User: The target is DOPA 4,5-dioxygenase from Novosphingobium.

Target sequence: MSLFRDYHAHVYFDPHEAGEAERLCLSMRDALGVAMGRVHSRPVGPHPRGSCQMTIPADRLSEALPWMMVHRGNFTVFCHGNSGNDLADHTAHVMWLGDSERLNLDQFRPN

Starting nanobody, numbered sequentially along the chain: DVQLQASGGGSVQAGGSLRLSCVASQNIALFLGTGWYRQVPGSQRERVALIVLELIHYAGSVEGRFTISRDNAKNSIYLQMNNLKPEDSAVYYCRAFSRRAYWGQGTQVTVSS

Structure prediction before any mutation:
């Protein structure tokens, strides 16, 4: 039983880096078998830059985290757990590989 | 290129033991992860046992019965399988990964009741 259903890892990139970021995510998918989302060249949702989501099953973080530590290069990776509470998952249940960045959290707050 | 050579499969009765071996063509200490997976026909491969940066992980169905180990001097990864059950029957694959993943050929394990 796991407190988090799964984890997301969002690779952040500037527009000119989109190709390299996509190659990183593809290599992670191919090495670890974790699911890869769409490559977004512009900010979407809470994310401050272009991003690509990797979905990591709850029991696979121990493989994925070392992989990202070794291979992410200069890309910032925002990793968080998925508990069912979106605000907590983007504020408290977080890890940053690289410098943290300000998220747009408005969508997770009540009016 | 990295090659992995798996061996040690066979047929045993329930309660028996087998030891699988996997020899790598290069220094296994260079990989982030090394381990064993299994697959029955019609299913996806499932993780059985994995070593990542000295941390060891087992599938719940095999914990306490299987032991993964490695011998860096022999470039080998082992899976000791004790108290085997019919549901452990599968093709077992060794795997090593760093930036890329490499797979051995399978070795069949068949456990009869």
């Amino acid at each position: 039983m796991s407190l988090f259903r799964d984890y997301h890892a969002h690779v952040y990139f500037d527009p000119h880096e989109a190709g390299e970021a996509e190659r990183l995510c593809l290599s992670m998918r191919d090495a670890l078998g974790v699911a890869m989302g769409r490559v977004h060249s512009r900010p979407v949702g809470p994310h401050p830059r272009g991003s690509c989501q990797m979905t990591i099953p709850a029991d696979r973080l121990s493989e994925a985290l070392p992989w990202m530590m070794v291979h992410r290069g200069n890309f910032t990776v925002f990793c968080h757990g998925n508990s069912g509470n979106d605000l907590a998952d983007h504020t408290a249940h977080v890890m940053w590989l690289g410098d943290s960045e300000r998220l747009n959290l408005d969508q997770f707050r009540p009016n | 290129d990295v090659q992995l050579q798996a061996s040690g499969g066979g047929s045993v009765q329930a309660g028996g033991s087998l030891r699988l071996s996997c020899v790598a063509s290069q220094n296994i200490a260079l990989f982030l992860g090394t381990g064993w997976y299994r697959q029955v026909p019609g299913s996806q491969r499932e993780r059985v046992a994995l070593i990542v940066l000295e941390l060891i992980h087992y599938a719940g169905s095999v914990e306490g019965r299987f032991t993964i180990s490695r011998d860096n001097a022999k470039n080998s990864i082992y899976l000791q399988m004790n108290n085997l059950k019919p549901e452990d029957s599968a093709v077992y694959y060794c795997r090593a990964f760093s930036r890329r993943a490499y797979w051995g050929q399978g070795t069949q394990v068949t456990v009869s009741s």

Every structure and binding effect discussed here is computed rather than measured.

In the first trial, what happens to binding when the nanobody carries V52Q+R95K+S98L+A101I?

Reply: Binding probably deteriorates. Position 52 lies in CDR2 and the other three in CDR3. Neither the starting design nor this variant settles reliably on the target, so there are no contacts to explain the decline. The starting design remains the reference.

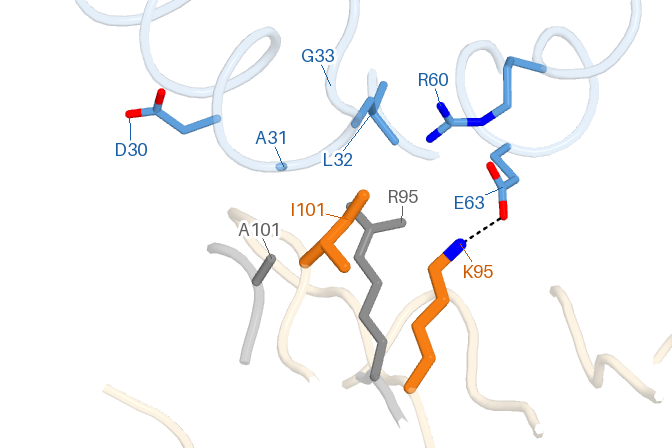
R95K and A101I near target A31, L32, R60 and E63, with old side chains gray, new ones orange and target residues blue. Only one of the repeated predictions is pictured each time, with dashes for its possible hydrogen bonds; the text goes by what most predictions agree on, which may be fewer bonds.

User: Is binding gained or reduced with S98D?

Reply: Gained, and by a large margin in the prediction. The binder now adopts a definite position, in which D98 of CDR3 hydrogen-bonds to target H71 and, through its backbone, to target W67. Aspartate reaches farther than serine and offers a charged acceptor, which plausibly helps anchor the loop at the histidine. The S98D design becomes the reference.

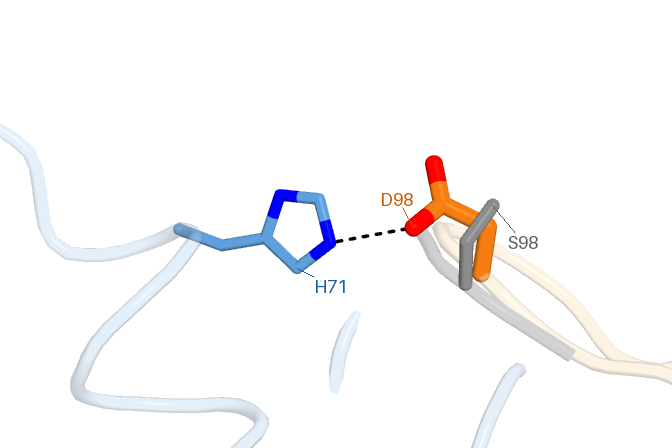
S98D with target H71.

User: Is L50K+R95Y+F97M+R100V expected to increase affinity?

Reply: No, a large decrease is expected, and the binder's placement becomes uncertain. In the reference, L50 of CDR2 rests against target E63. In CDR3, R95 forms a salt bridge with E63 and a hydrogen bond to the backbone of target A31, F97 nestles against target L32, E63 and W67, and R100 only grazes target D30 and A31. Losing both the charge at 95 and the ring at 97 could be costly, but the four effects cannot be separated.

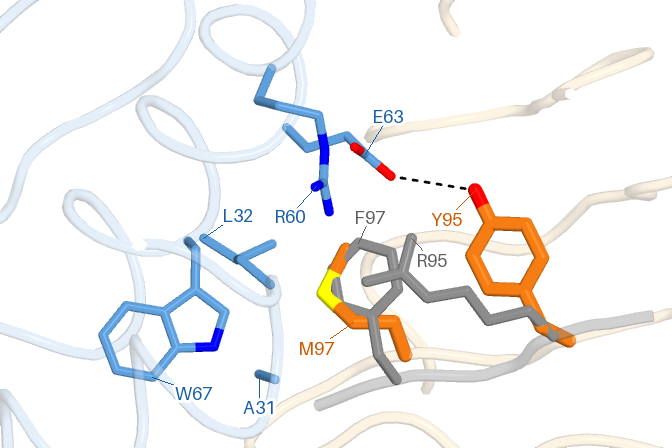
F97M and R95Y with target A31, L32, R60, E63 and W67.

User: Could L53F+D98L weaken the interaction?

Reply: Yes, it likely weakens it greatly, leaving no dependable binding arrangement. In the reference, L53 of CDR2 makes nonpolar contact with target P66 and V70, where phenylalanine may be too bulky. Leucine at 98 also has no side-chain acceptor to offer target H71. Either change could be responsible.

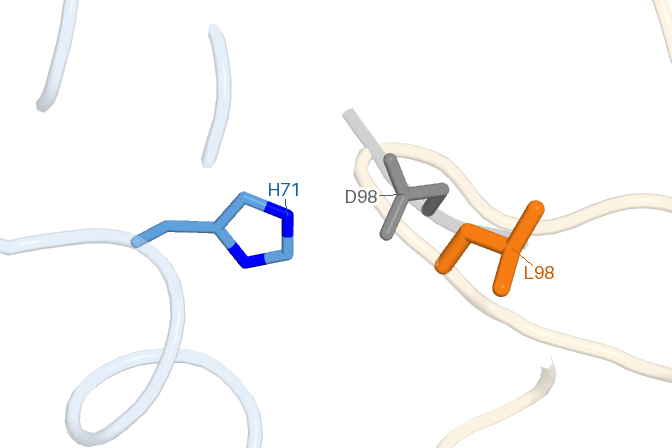
D98L with target H71.

User: Give a verdict on F97I+D98T: tighter, looser, or the same binding?

Reply: Much looser, as predicted, with no clear docking position. Isoleucine keeps position 97 hydrophobic but lacks the broad ring that lies against target L32 and W67. Threonine keeps 98 polar but lacks the reach and charge that aspartate brings toward target H71. General resemblance seems insufficient for at least one of these neighbours.

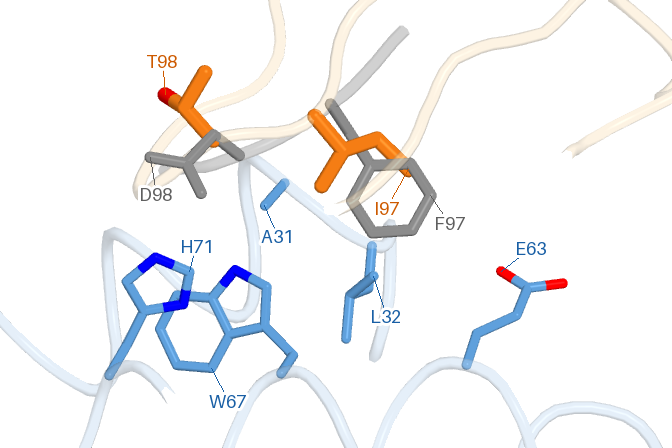
F97I and D98T with target A31, L32, E63, W67 and H71.

User: What happens to binding with R95E?

Reply: It probably deteriorates sharply, and the binder no longer holds a reliable position. R95 pairs with target E63 and donates a hydrogen bond to the backbone of target A31. Glutamate can do neither, and would probably repel E63. Target R60 is nearby and might seem to invite an acid, but that evidently does not compensate.

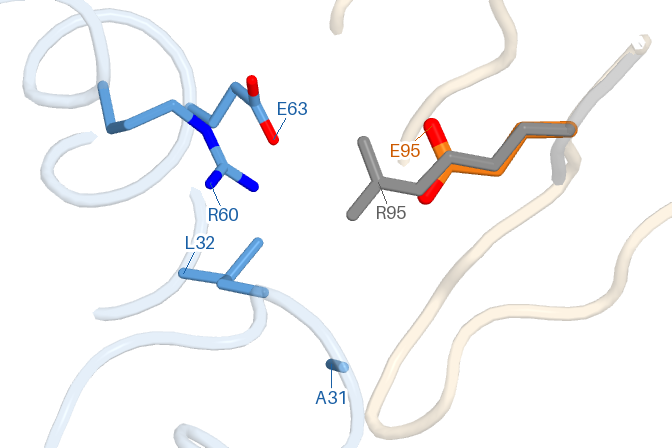
R95E, laid onto the reference's pose, with target A31, L32, R60 and E63.

User: Is binding gained or reduced with L53Y+F97W+D98Y+R99S?

Reply: Greatly reduced in the prediction, with no settled interface. Larger aromatics replace L53 at target P66 and V70, F97 at target L32 and W67, and D98 at target H71. Serine shortens R99, a CDR3 residue that lies against H71 and bonds through its backbone to target S27. Crowding and loss of the aspartate are both plausible causes.

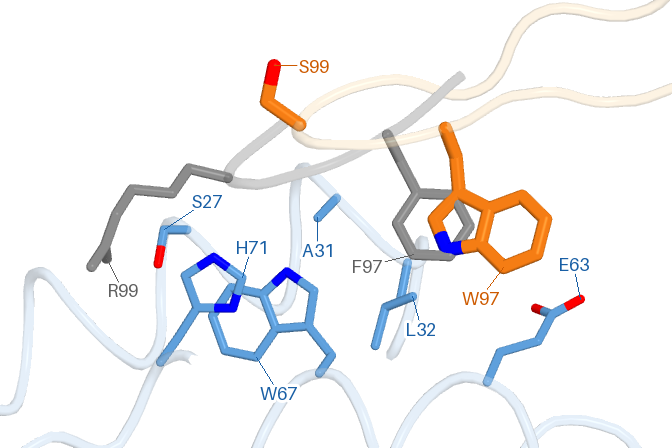
R99S and F97W with target S27, A31, L32, E63, W67 and H71.

User: Is L53I+H57F+F97G+R99K expected to increase affinity?

Reply: No, a steep decrease is expected, and no trustworthy complex emerges. L53I and R99K are fairly conservative, while H57F makes a CDR2 contact with target S62 nonpolar. F97G removes the whole side chain that meets target L32, E63 and W67 and makes the loop more flexible. That is the most obvious suspect, though it is not tested alone.

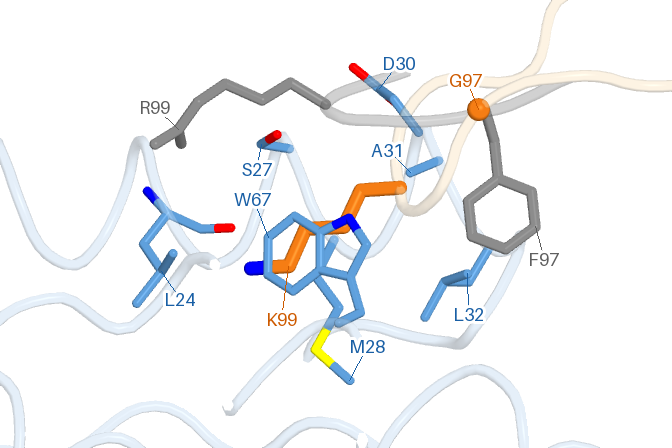
R99K and F97G, laid onto the reference's pose, with target S27, A31, L32 and W67.

User: Could L32Y+L53M+D98S+R99S weaken the interaction?

Reply: Yes, it likely weakens it severely, and the binder's position is again unresolved. The binder's own L32, in CDR1, sits against target W67 and V70, where tyrosine adds bulk and a hydroxyl. The side chains facing target P66 from 53 and target H71 from 99 also change. D98S undoes the earlier large gain, which may be explanation enough.

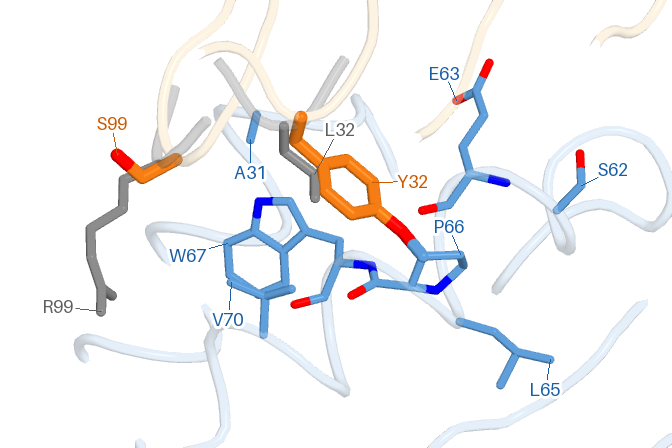
Binder changes L32Y and R99S with target E63, P66, W67 and V70.

User: What is the verdict on L32I+V52H+R95H+D98I: tighter, looser, or the same?

Reply: Far looser in the model, with no consistent placement. Binder L32 changes shape beside target W67 and V70, and V52 becomes larger and more polar beside target P66. Histidine at 95 is shorter than arginine and mostly neutral, a poor substitute in the salt bridge with target E63. Isoleucine at 98 cannot accept a bond from target H71. Giving up both polar anchors probably contributes.

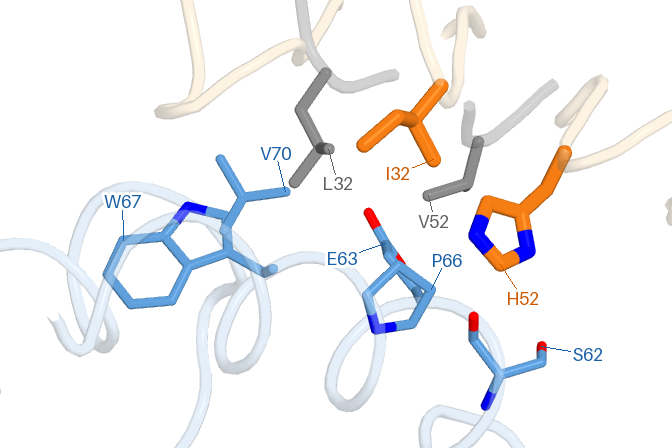
Binder changes V52H and L32I with target S62, E63, P66, W67 and V70.

User: What happens to binding with H57E+R99L?

Reply: Binding probably improves. H57 merely touches target S62, whereas E57 hydrogen-bonds to it, as suits a carboxylate facing a hydroxyl. L99 keeps the contact with target H71, although the backbone bond to target S27 disappears. The new hydrogen bond, the nonpolar side chain at 99 or both may account for the gain. Both changes enter the reference.

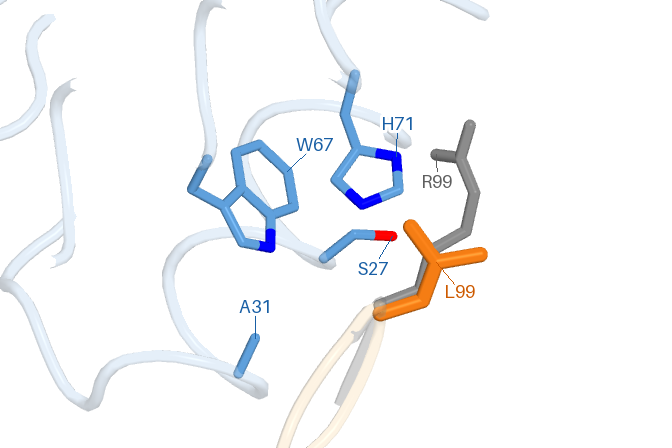
R99L with target S27, A31, W67 and H71.

User: Is binding gained or reduced with L99I?

Reply: Reduced, according to the prediction. L99 touches only target H71, while I99 touches S27 and W67 as well. Meanwhile binder L32 trades its contact with target V70 for one with P66. Isoleucine branches closer to the backbone and may nudge the binder into a poorer fit, so touching more residues need not help. L99 stays.

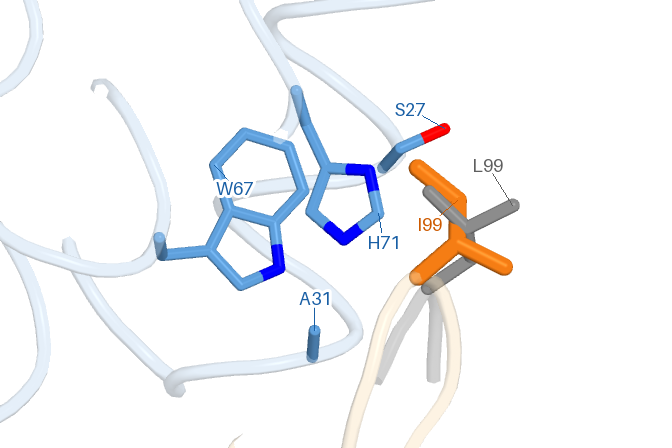
L99I with target S27, A31, W67 and H71.

User: Is A29D+L30S+T34I+R100K expected to increase affinity?

Reply: Yes, an increase is expected, though the contacts do not explain it. Positions 29, 30 and 34 in CDR1 make no lasting contact with the target before or after, and K100 brushes target D30 and A31 as lightly as R100 does. An indirect effect on loop shape is possible. All four changes join the reference.

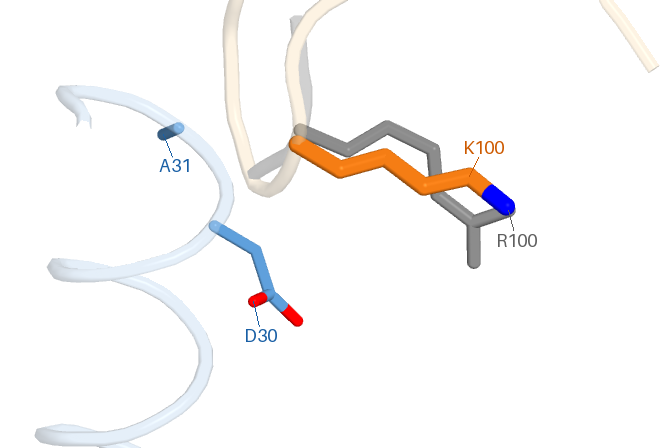
R100K with target D30 and A31.

User: Could D29E+E57Y weaken the interaction?

Reply: Yes, it likely weakens it. Position 29 stays clear of the target with either acid. Y57 leans on target S62 without the hydrogen bond that E57 makes, and framework residue R47 bonds to S62 instead. This fits a preference for glutamate at 57, though D29E could contribute. The reference is unchanged.

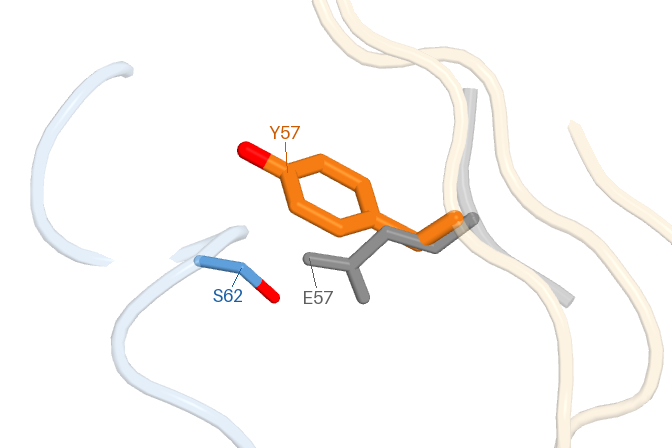
E57Y with target S62.

User: Give a verdict on D98N: tighter, looser, or the same?

Reply: Looser, as computed. N98 keeps both the hydrogen bond to target H71 and the backbone bond to target W67, so no missing contact explains the drop. Asparagine has nearly the shape of aspartate but is neutral, which suggests that the charge matters, perhaps by strengthening the bond to the histidine. D98 stays.

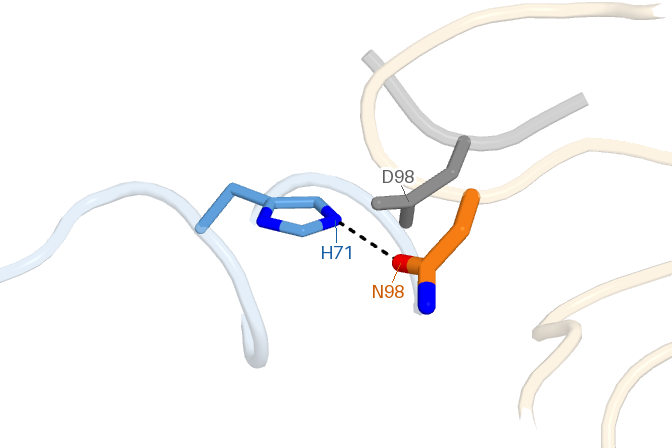
D98N with target H71.

User: What happens to binding with R95Y on its own?

Reply: It probably deteriorates a great deal. Y95 hydrogen-bonds to target R60 and E63 and removes the closeness of two positive charges, but gives up the salt bridge to E63 and the bond to the backbone of target A31. Together with R95E, this suggests that those two interactions far outweigh any repulsion from R60.

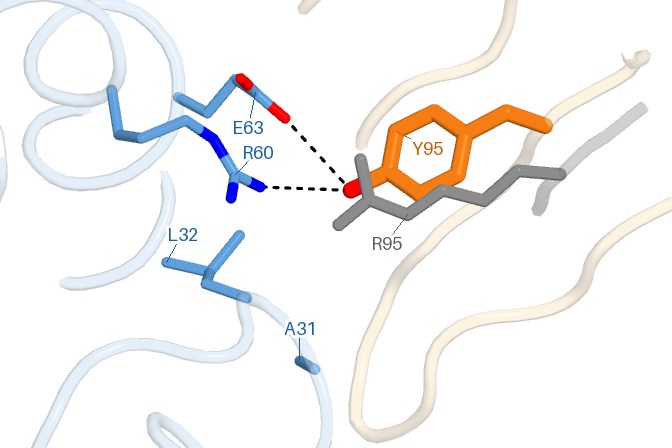
R95Y with target A31, L32, R60 and E63.

User: Is binding gained or reduced with L53F+F97I?

Reply: Heavily reduced in the prediction, and the binder loses its defined position. The changes add a ring at 53, beside target P66, and remove one at 97, beside target L32, E63 and W67. Both anchors, R95 and D98, are retained, so it appears that at least one of these hydrophobic sites also needs a particular shape.

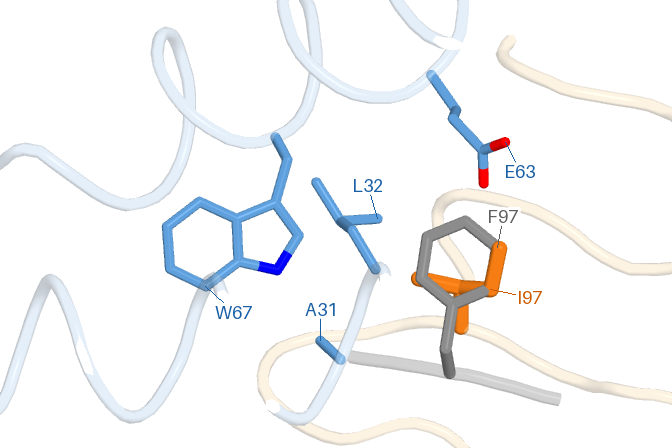
F97I with target A31, L32, E63 and W67.

User: Is D29A+V52L+L55I+L99F expected to increase affinity?

Reply: No, a large decrease is expected. Positions 29 and 55 make no persistent target contact, and L52 meets target E63 and P66 just as V52 does. F99 extends from target H71 to S27 and W67, and binder R47 is no longer close to target R60. The contacts show no clear cause, although the spread at 99 echoes L99I and added bulk may disturb the fit. None of these changes is kept.

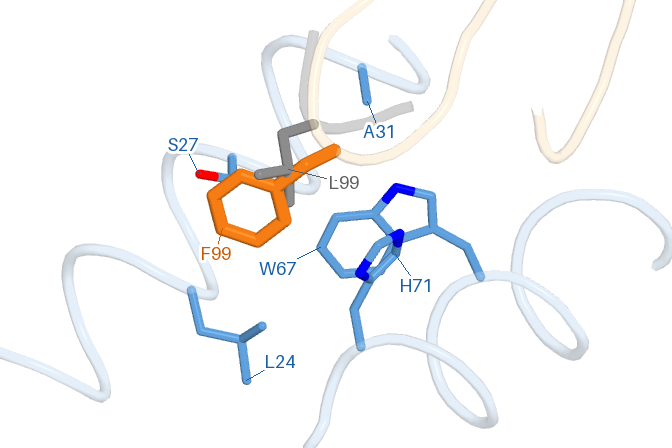
L99F with target L24, S27, A31, W67 and H71.

User: Which design is best overall, and what does this target want from a binder?

Reply: The best is the reference carrying A29D+L30S+T34I+H57E+S98D+R99L+R100K. It is predicted to bind far better than the starting design, with moderate confidence in the modelled interface.

Its sequence is: DVQLQASGGGSVQAGGSLRLSCVASQNIDSFLGIGWYRQVPGSQRERVALIVLELIEYAGSVEGRFTISRDNAKNSIYLQMNNLKPEDSAVYYCRAFDLKAYWGQGTQVTVSS

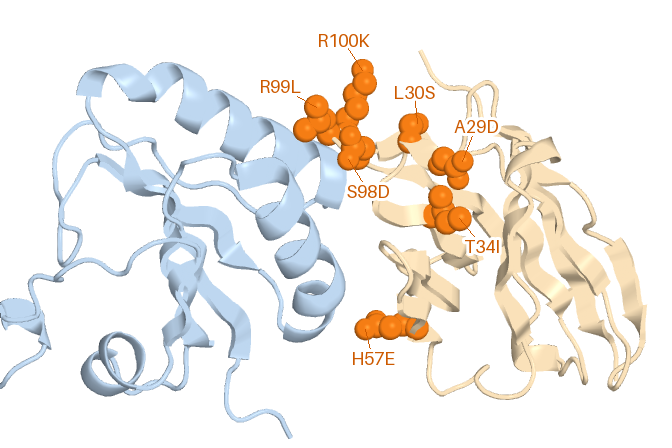
The whole final complex, with the target pale blue, the binder pale orange and side chains that differ from the start as orange spheres.

The predictions favor two charged CDR3 anchors on this helical surface, both supported by single changes. Position 95 needs arginine's reach and charge toward target E63 and the A31 backbone. Position 98 does best as aspartate facing target H71, where even asparagine falls short.

Around them, the predictions favor a close hydrophobic fit: F97 against target L32 and W67, binder L32 against target W67 and V70, L50, V52 and L53 along target E63 and P66, L99 on target H71, and A101 on target A31. Of these, only position 99 is tested alone, so the other preferences are tentative. Polar support comes from E57 at target S62 and from R47, which pairs with target E63 and bonds to the backbone of target D59.

The predictions argue against neutralizing or reversing either anchor and against isoleucine at 99. Less certainly, they discourage replacing the ring at 97 or enlarging the hydrophobic side chains at 52, 53 and 99.